Biochemist: The target is the UPF0178 protein GXZ67_03800.

Its sequence is: MAGDEDNKPRILVDADGCPVVDAAISLAARHQLSCVLFCDTSHELEKIGAKTIVVDQGADSADFALANHIRHGDIVVTQDYGLAAMALAKKACVFNQDGRQYTADNIDMLLNVRYERSKQRRKTGRGSRIPKRTQEQDKSFYQSLHGHICQRDI

The starting minibinder is: MSEEEEIMRLLRAFKRVESAKSDEEFEREVRKMKEFFKRLEEGGPSEMMRIVLRLMRRLMRRLKKRINQ

Computed backbone of the complex, before any changes:
Amino acid sequence: MAGDEDNKPRILVDADGCPVVDAAISLAARHQLSCVLFCDTSHELEKIGAKTIVVDQGADSADFALANHIRHGDIVVTQDYGLAAMALAKKACVFNQDGRQYTADNIDMLLNVRYERSKQRRKTGRGSRIPKRTQEQDKSFYQSLHGHICQRDI
Amino acid sequence: MSEEEEIMRLLRAFKRVESAKSDEEFEREVRKMKEFFKRLEEGGPSEMMRIVLRLMRRLMRRLKKRINQ
Repeated sequence: MAGDEDNKPRILVDADGCPVVDAAISLAARHQLSCVLFCDTSHELEKIGAKTIVVDQGADSADFALANHIRHGDIVVTQDYGLAAMALAKKACVFNQDGRQYTADNIDMLLNVRYERSKQRRKTGRGSRIPKRTQEQDKSFYQSLHGHICQRDI
Repeated sequence: MSEEEEIMRLLRAFKRVESAKSDEEFEREVRKMKEFFKRLEEGGPSEMMRIVLRLMRRLMRRLKKRINQ
């Protein structure tokens, strides 16, 4: 039992501005995995079912703390492409907030898609707000990570 | 310099590239990263570091394309 917990992946969340923190905690609980949240902000992100690591703004960012915690096979949730690249190189499984998995083959393609959306927003003059997350985006994240965890030998 | 320190410096440098507020700042930060990449490559980087460098180089090319539009 203790050896199995030491070999189990964790869910590591880049938690600042992350809309899927509760979903990640639920998945961790469902699959008996640890969930660790990394943020630069105050203890307002303390959540039952997860450990929160808060990083001082003047020393290191939460991204650096998360990157240093990554072990082979961990599940990383982030929108940050530099962190995603680092996590991939450390052999983590990396997902964005929509449940899309970053891979070495697609990471720069995903950046290009976001660049085009930002460019279009600037042309239309920014009164437009980013659309509110839908229930389908939340379900897509949960289902994608759940499927990933189920397909592994965890 | 330890590999962990190299990783932290790469993440910090990439953040500066992403958050550059002007074309001049962007090009300056990219130049610094390319110099750092060269030093890491000359030092015989690990497989993990080689992957990081490859991925970050691809990301920087995509970011630069945005500026040259």

Structural biologist: All structures and binding effects here are computed predictions, with nothing measured at the bench.

Biochemist: What does the first step, Leu55Phe in the binder's third helix, do?

Structural biologist: It is expected to reduce affinity sharply. Leu55 rests against the target's Ala85, Leu88 and Ala104, whereas the phenylalanine variant cannot be placed reliably on the target. The ring may be too bulky for that nonpolar patch.

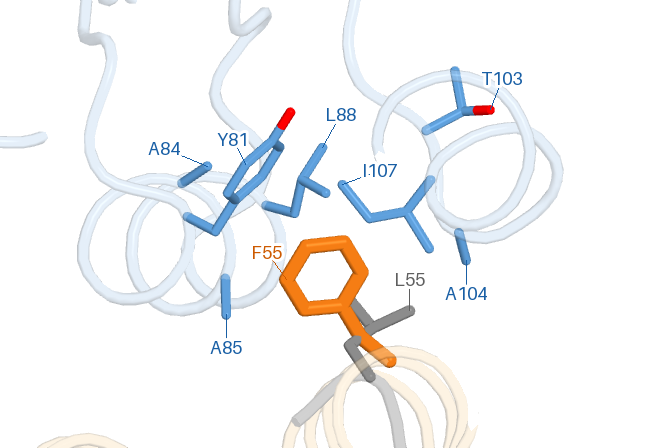
Leu55Phe, with the old side chain gray, the new one orange, and target residues including Ala85, Leu88 and Ala104 blue. These views use one predicted model apiece and draw its polar contacts as dashes; some don't hold up in repeat predictions, and the text doesn't count them.

Biochemist: And Leu55Ile?

Structural biologist: That is expected to reduce affinity, so leucine stays. Isoleucine keeps the same target neighbors and adds Ile107, but the binder's Phe14 and Val52 lose contact with the target's Gly82 and Ala89, respectively. Branching closer to the backbone may alter how the helices sit.

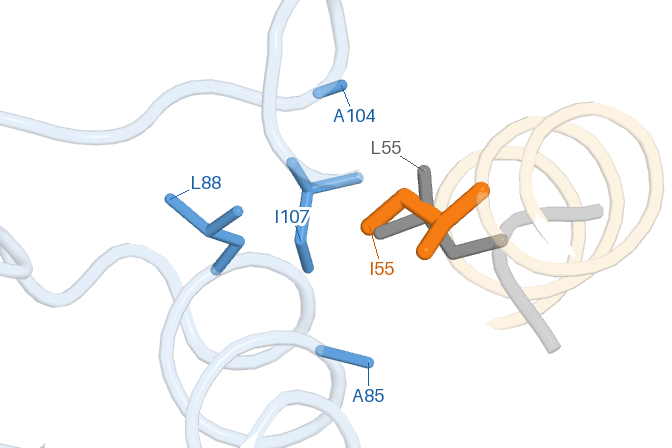
Leu55Ile beside the target's Ala85, Leu88, Ala104 and Ile107.

Biochemist: What about Leu11Phe, in the binder's first helix?

Structural biologist: A large reduction in affinity is expected. Leu11 touches the target's Phe64, Gly82 and Met86. Phenylalanine also reaches Asp63, Ala67 and Leu83, but the binder shifts, and its Glu4, Met48 and Ile51 lose contacts. Making room for the ring seems to cost packing elsewhere.

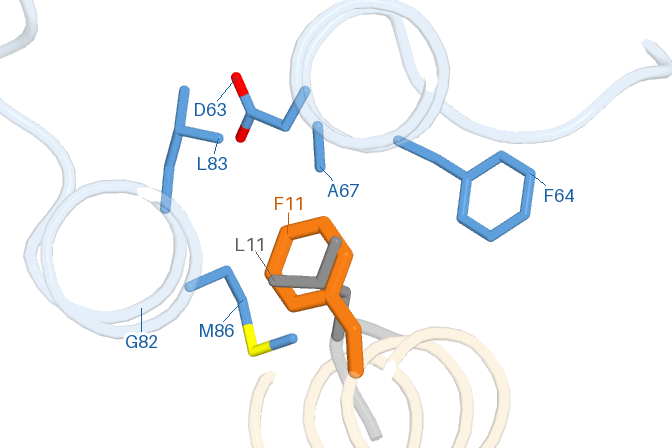
Leu11Phe among the target's Asp63, Phe64, Ala67, Gly82, Leu83 and Met86.

Biochemist: How does Leu63Gly, in the third helix, fare?

Structural biologist: It is expected to reduce affinity greatly. Leu63 lies against the target's Leu111, and with glycine no dependable bound arrangement emerges. Glycine removes the nonpolar side chain and tends to destabilize helices, and either effect could matter.

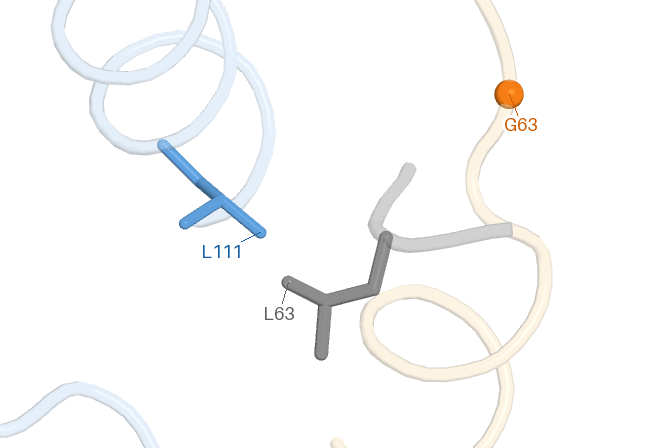
Leu63Gly laid onto the earlier design's pose, beside the target's Leu111.

Biochemist: What happens with Val52Leu, in the same helix?

Structural biologist: This mutation is expected to enhance affinity, giving the best design so far, which the next step builds on. Valine touches the target's Met86 and Ala89, while leucine touches Ala85 and Met86. Elsewhere, the binder's Arg62 gains contact with the target's Asn112, and its Leu11 loses contact with Met86. The longer side chain may fill this nonpolar spot more snugly.

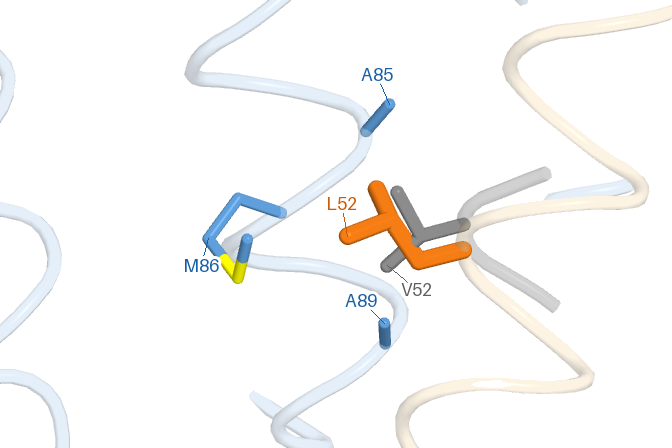
Val52Leu with the target's Ala85, Met86 and Ala89.

Biochemist: From there, what does Leu52Gln do?

Structural biologist: Affinity is expected to fall steeply. Leucine covers the target's Ala85 and Met86, but the glutamine variant has no convincing placement. Burying a polar amide against those nonpolar side chains is probably costly.

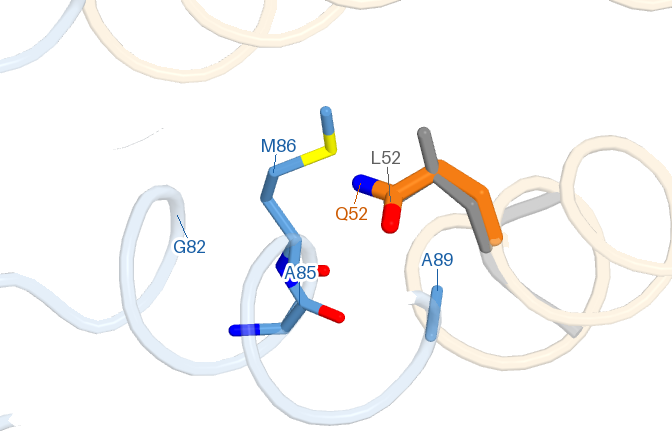
Leu52Gln near the target's Gly82, Ala85, Met86 and Ala89.

Biochemist: And Arg66Thr, near the end of the third helix?

Structural biologist: Affinity is expected to stay about the same, so arginine remains. Arg66 leans on the target's Tyr115 and forms a backbone hydrogen bond with it. Threonine keeps the packing, hydrogen bonds to the target's Asn112 and makes a backbone hydrogen bond with Lys119. The exchanged interactions may balance, or simply count for little.

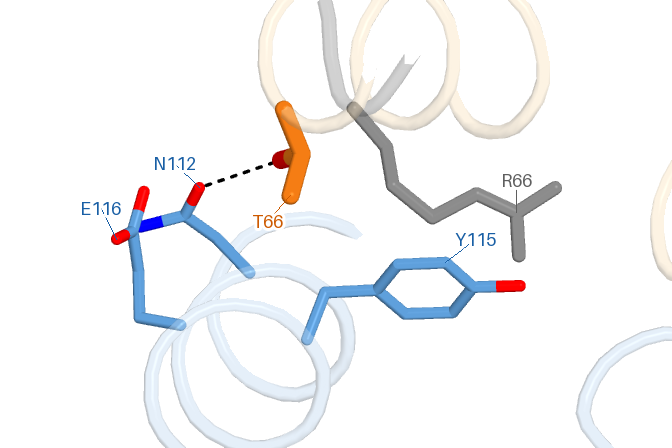
Arg66Thr beside the target's Asn112, Tyr115 and Glu116.

Biochemist: How does Leu52Met compare with the best design so far?

Structural biologist: It is expected to reduce affinity substantially. Methionine keeps the target's Met86 but trades Ala85 for Ala89. The binder's Arg66 gains a salt bridge to the target's Glu116, while contacts with the target's Asn68 and Asn112 disappear. Being nonpolar is apparently not enough here, and leucine's branched shape may matter.

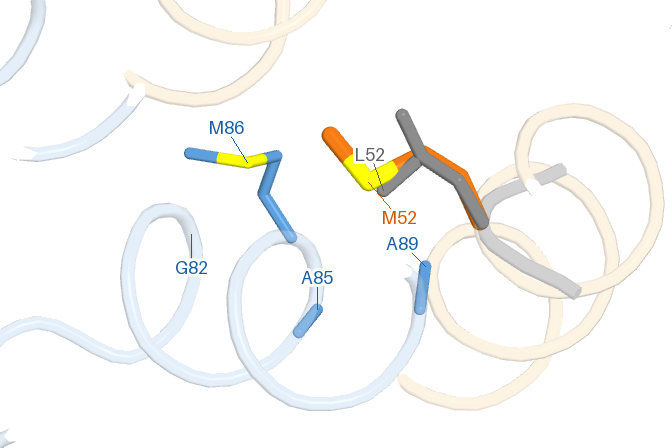
Leu52Met with the target's Gly82, Ala85, Met86 and Ala89.

Biochemist: What about Met48Asp, early in the third helix?

Structural biologist: Expected affinity drops a long way. Met48 lies across the target's Met86, Ala89 and Lys90, whereas aspartate only grazes Ala89, Lys90 and Lys91. The nearby positive charges do not seem to repay the lost packing, and neither does a new salt bridge from the binder's Lys15 to the target's Asp60.

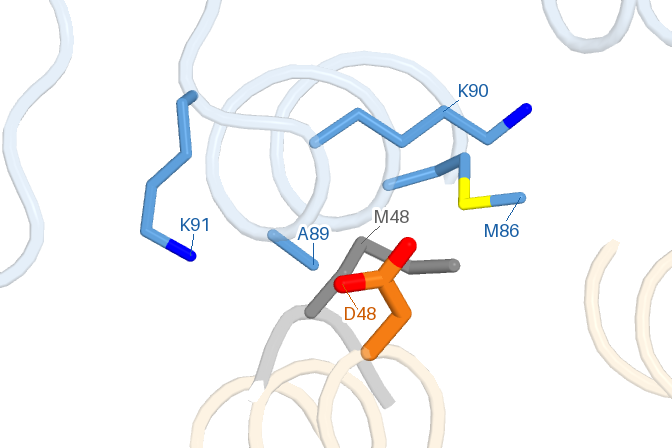
Met48Asp near the target's Met86, Ala89, Lys90 and Lys91.

Biochemist: What comes of Arg58His, midway along that helix?

Structural biologist: This step is expected to reduce affinity severely. Arg58 hydrogen bonds to the target's backbone at Ala104 and Asp105 and forms a salt bridge with Asp108. With histidine, the binding geometry is uncertain. Shorter and mostly uncharged, it probably cannot replace those interactions.

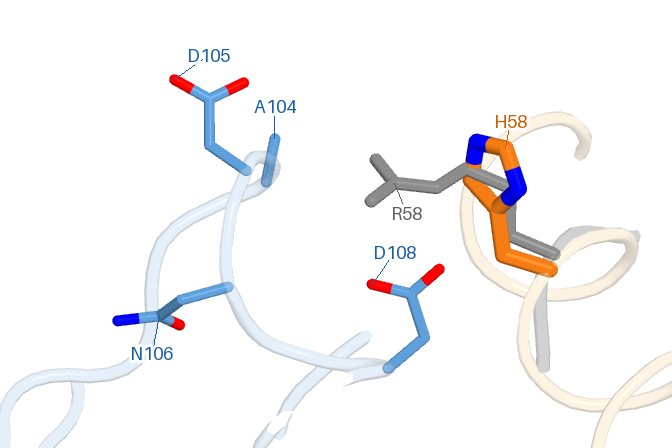
Arg58His beside the target's Ala104, Asp105, Asn106 and Asp108.

Biochemist: And next door, Leu59Phe?

Structural biologist: Much lower affinity is expected. Leu59 nestles among the target's Tyr81, Ile107, Asp108 and Leu111, and the variant yields no trustworthy complex. That hollow may be too tight for a rigid ring.

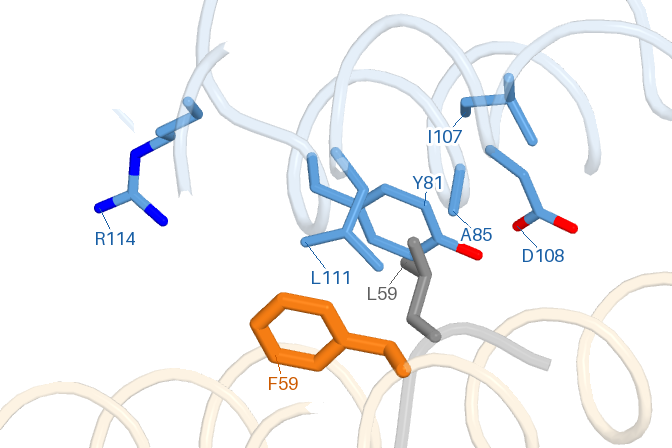
Leu59Phe among target residues including Tyr81, Ile107, Asp108 and Leu111.

Biochemist: Back in the first helix, what does Leu11Gln do?

Structural biologist: It is expected to reduce affinity. In the best design so far, Leu11 sits against the target's Gly82. Glutamine instead touches the target's Met86 and hydrogen bonds to Asp63. That bond may not cover the cost of taking an amide out of water.

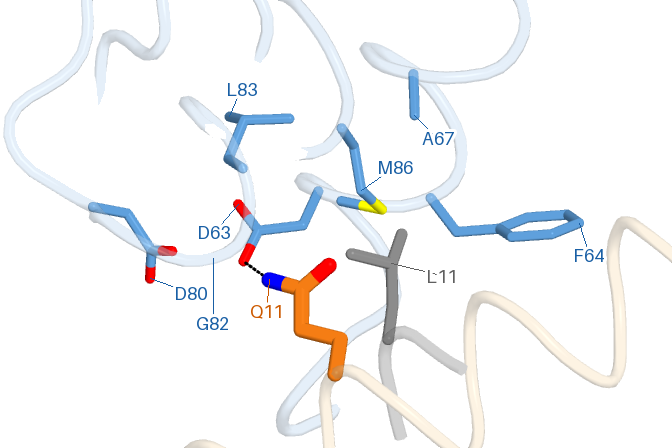
Leu11Gln with target residues including Asp63, Gly82 and Met86.

Biochemist: And Leu11Ala?

Structural biologist: Here the expected reduction in affinity is large. Alanine touches the target's Met86 in place of Gly82 and probably leaves a gap. Since phenylalanine and alanine both cost heavily, and glutamine less, this position seems to favor leucine's size as well as its nonpolar character.

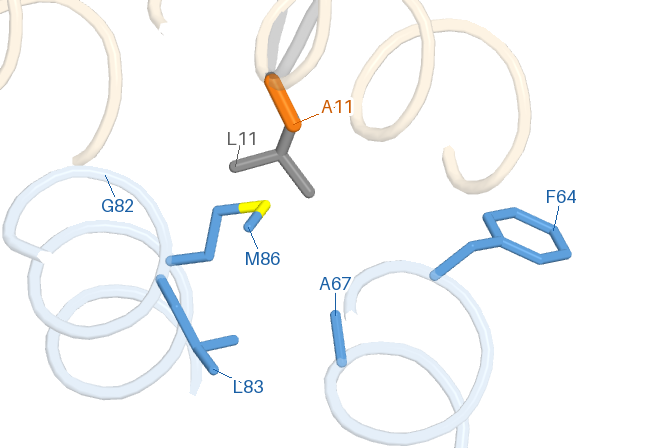
Leu11Ala near the target's Phe64, Ala67, Gly82, Leu83 and Met86.

Biochemist: How does Leu59Gln turn out in the third helix?

Structural biologist: The mutation is expected to reduce affinity drastically. Leucine's fit against the target's Tyr81, Ile107, Asp108 and Leu111 gives way to a complex too uncertain to interpret. Together with Leu59Phe, this suggests a site that needs both moderate size and a nonpolar surface.

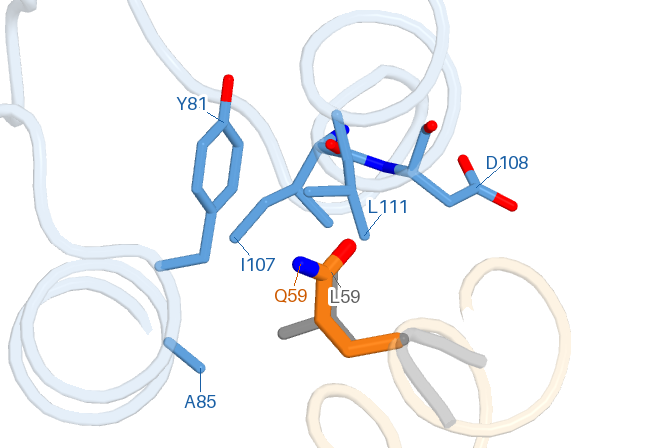
Leu59Gln laid onto the earlier design's pose, with target residues including Tyr81, Ile107, Asp108 and Leu111.

Biochemist: What about Met8Arg, in the first helix?

Structural biologist: Enhanced affinity is expected, and this becomes the best design so far. Met8 rests on the target's Phe64, and arginine preserves that contact while adding a salt bridge to Asp60. The binder's Ile7 also reaches Phe64, and its Glu18 no longer sits near the like-charged Asp80 of the target. Arginine plausibly suits the spot because its hydrocarbon stem covers the ring while its tip meets the acid.

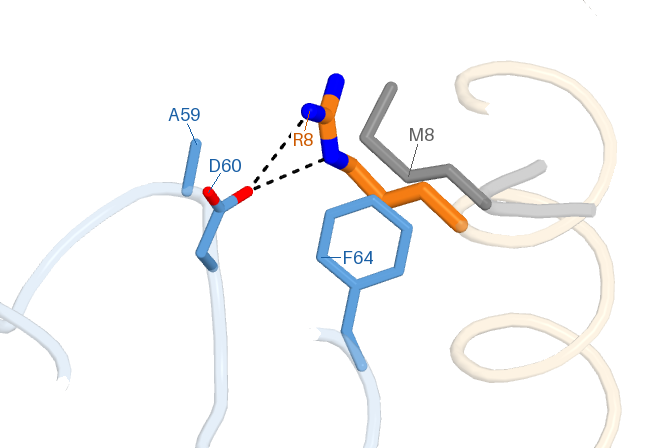
Met8Arg beside the target's Ala59, Asp60 and Phe64.

Biochemist: On that design, what does Arg66Ile do?

Structural biologist: No appreciable change in affinity is expected, so arginine is kept. Both side chains touch the target's Tyr115, and isoleucine adds Leu111 and Asn112. With threonine also making little difference, this position appears tolerant, and extra contacts here need not help.

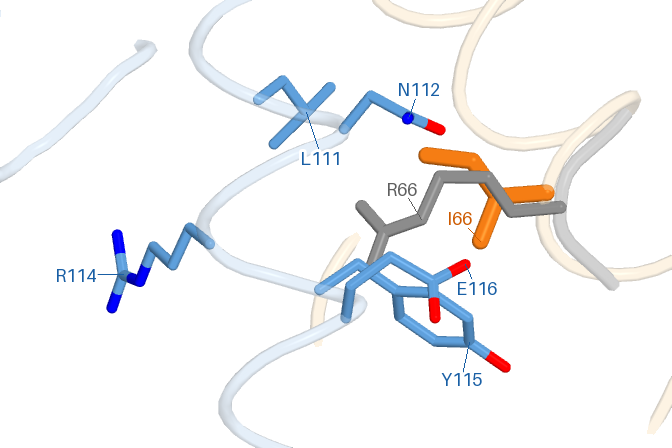
Arg66Ile with target residues including Leu111, Asn112 and Tyr115.

Biochemist: Which design is best overall?

Structural biologist: The one carrying Met8Arg/Val52Leu. It is expected to have higher affinity than the start, and its interface is predicted with confidence.

Its sequence is: MSEEEEIRRLLRAFKRVESAKSDEEFEREVRKMKEFFKRLEEGGPSEMMRILLRLMRRLMRRLKKRINQ

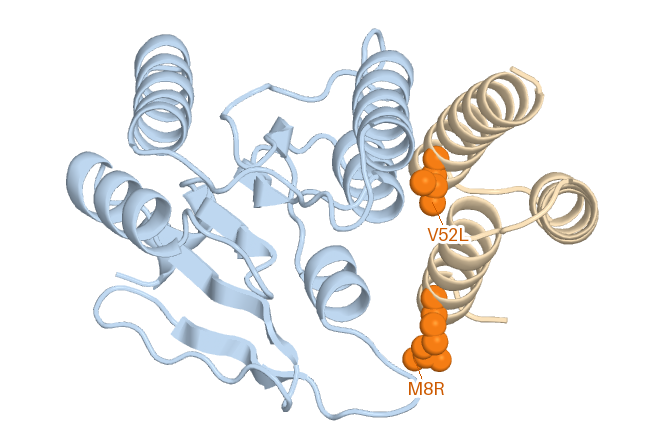
The whole final complex, with the target pale blue, the binder pale orange, and the Met8Arg/Val52Leu side chains as orange spheres.

Biochemist: So what does this target want from a binder?

Structural biologist: The predictions favor a closely fitted nonpolar core. That means binder leucines at 11, against the target's Phe64 and Gly82; at 52 and 55, over Ala85, Met86 and Leu88; and at 59 and 63, around Tyr81, Ile107 and Leu111. The binder's Met48 extends this surface to the target's Ala89 and Lys90.

Around the core, they favor long, positive side chains facing the target's acids: binder Arg8 with Asp60, and binder Arg58 with Asp108. The binder's Lys15 pairs similarly with the target's Asp63 and Asp80, though no step tests it. Binder position 66 accepts arginine, threonine or isoleucine.

In the binder, the predictions argue against phenylalanine at 11, 55 or 59, glutamine at 11, 52 or 59, aspartate at 48, histidine at 58, and very small residues at 11 or 63. Even isoleucine at 55 or methionine at 52 is expected to reduce affinity, so the core appears to need leucine's shape as well as its hydrophobicity.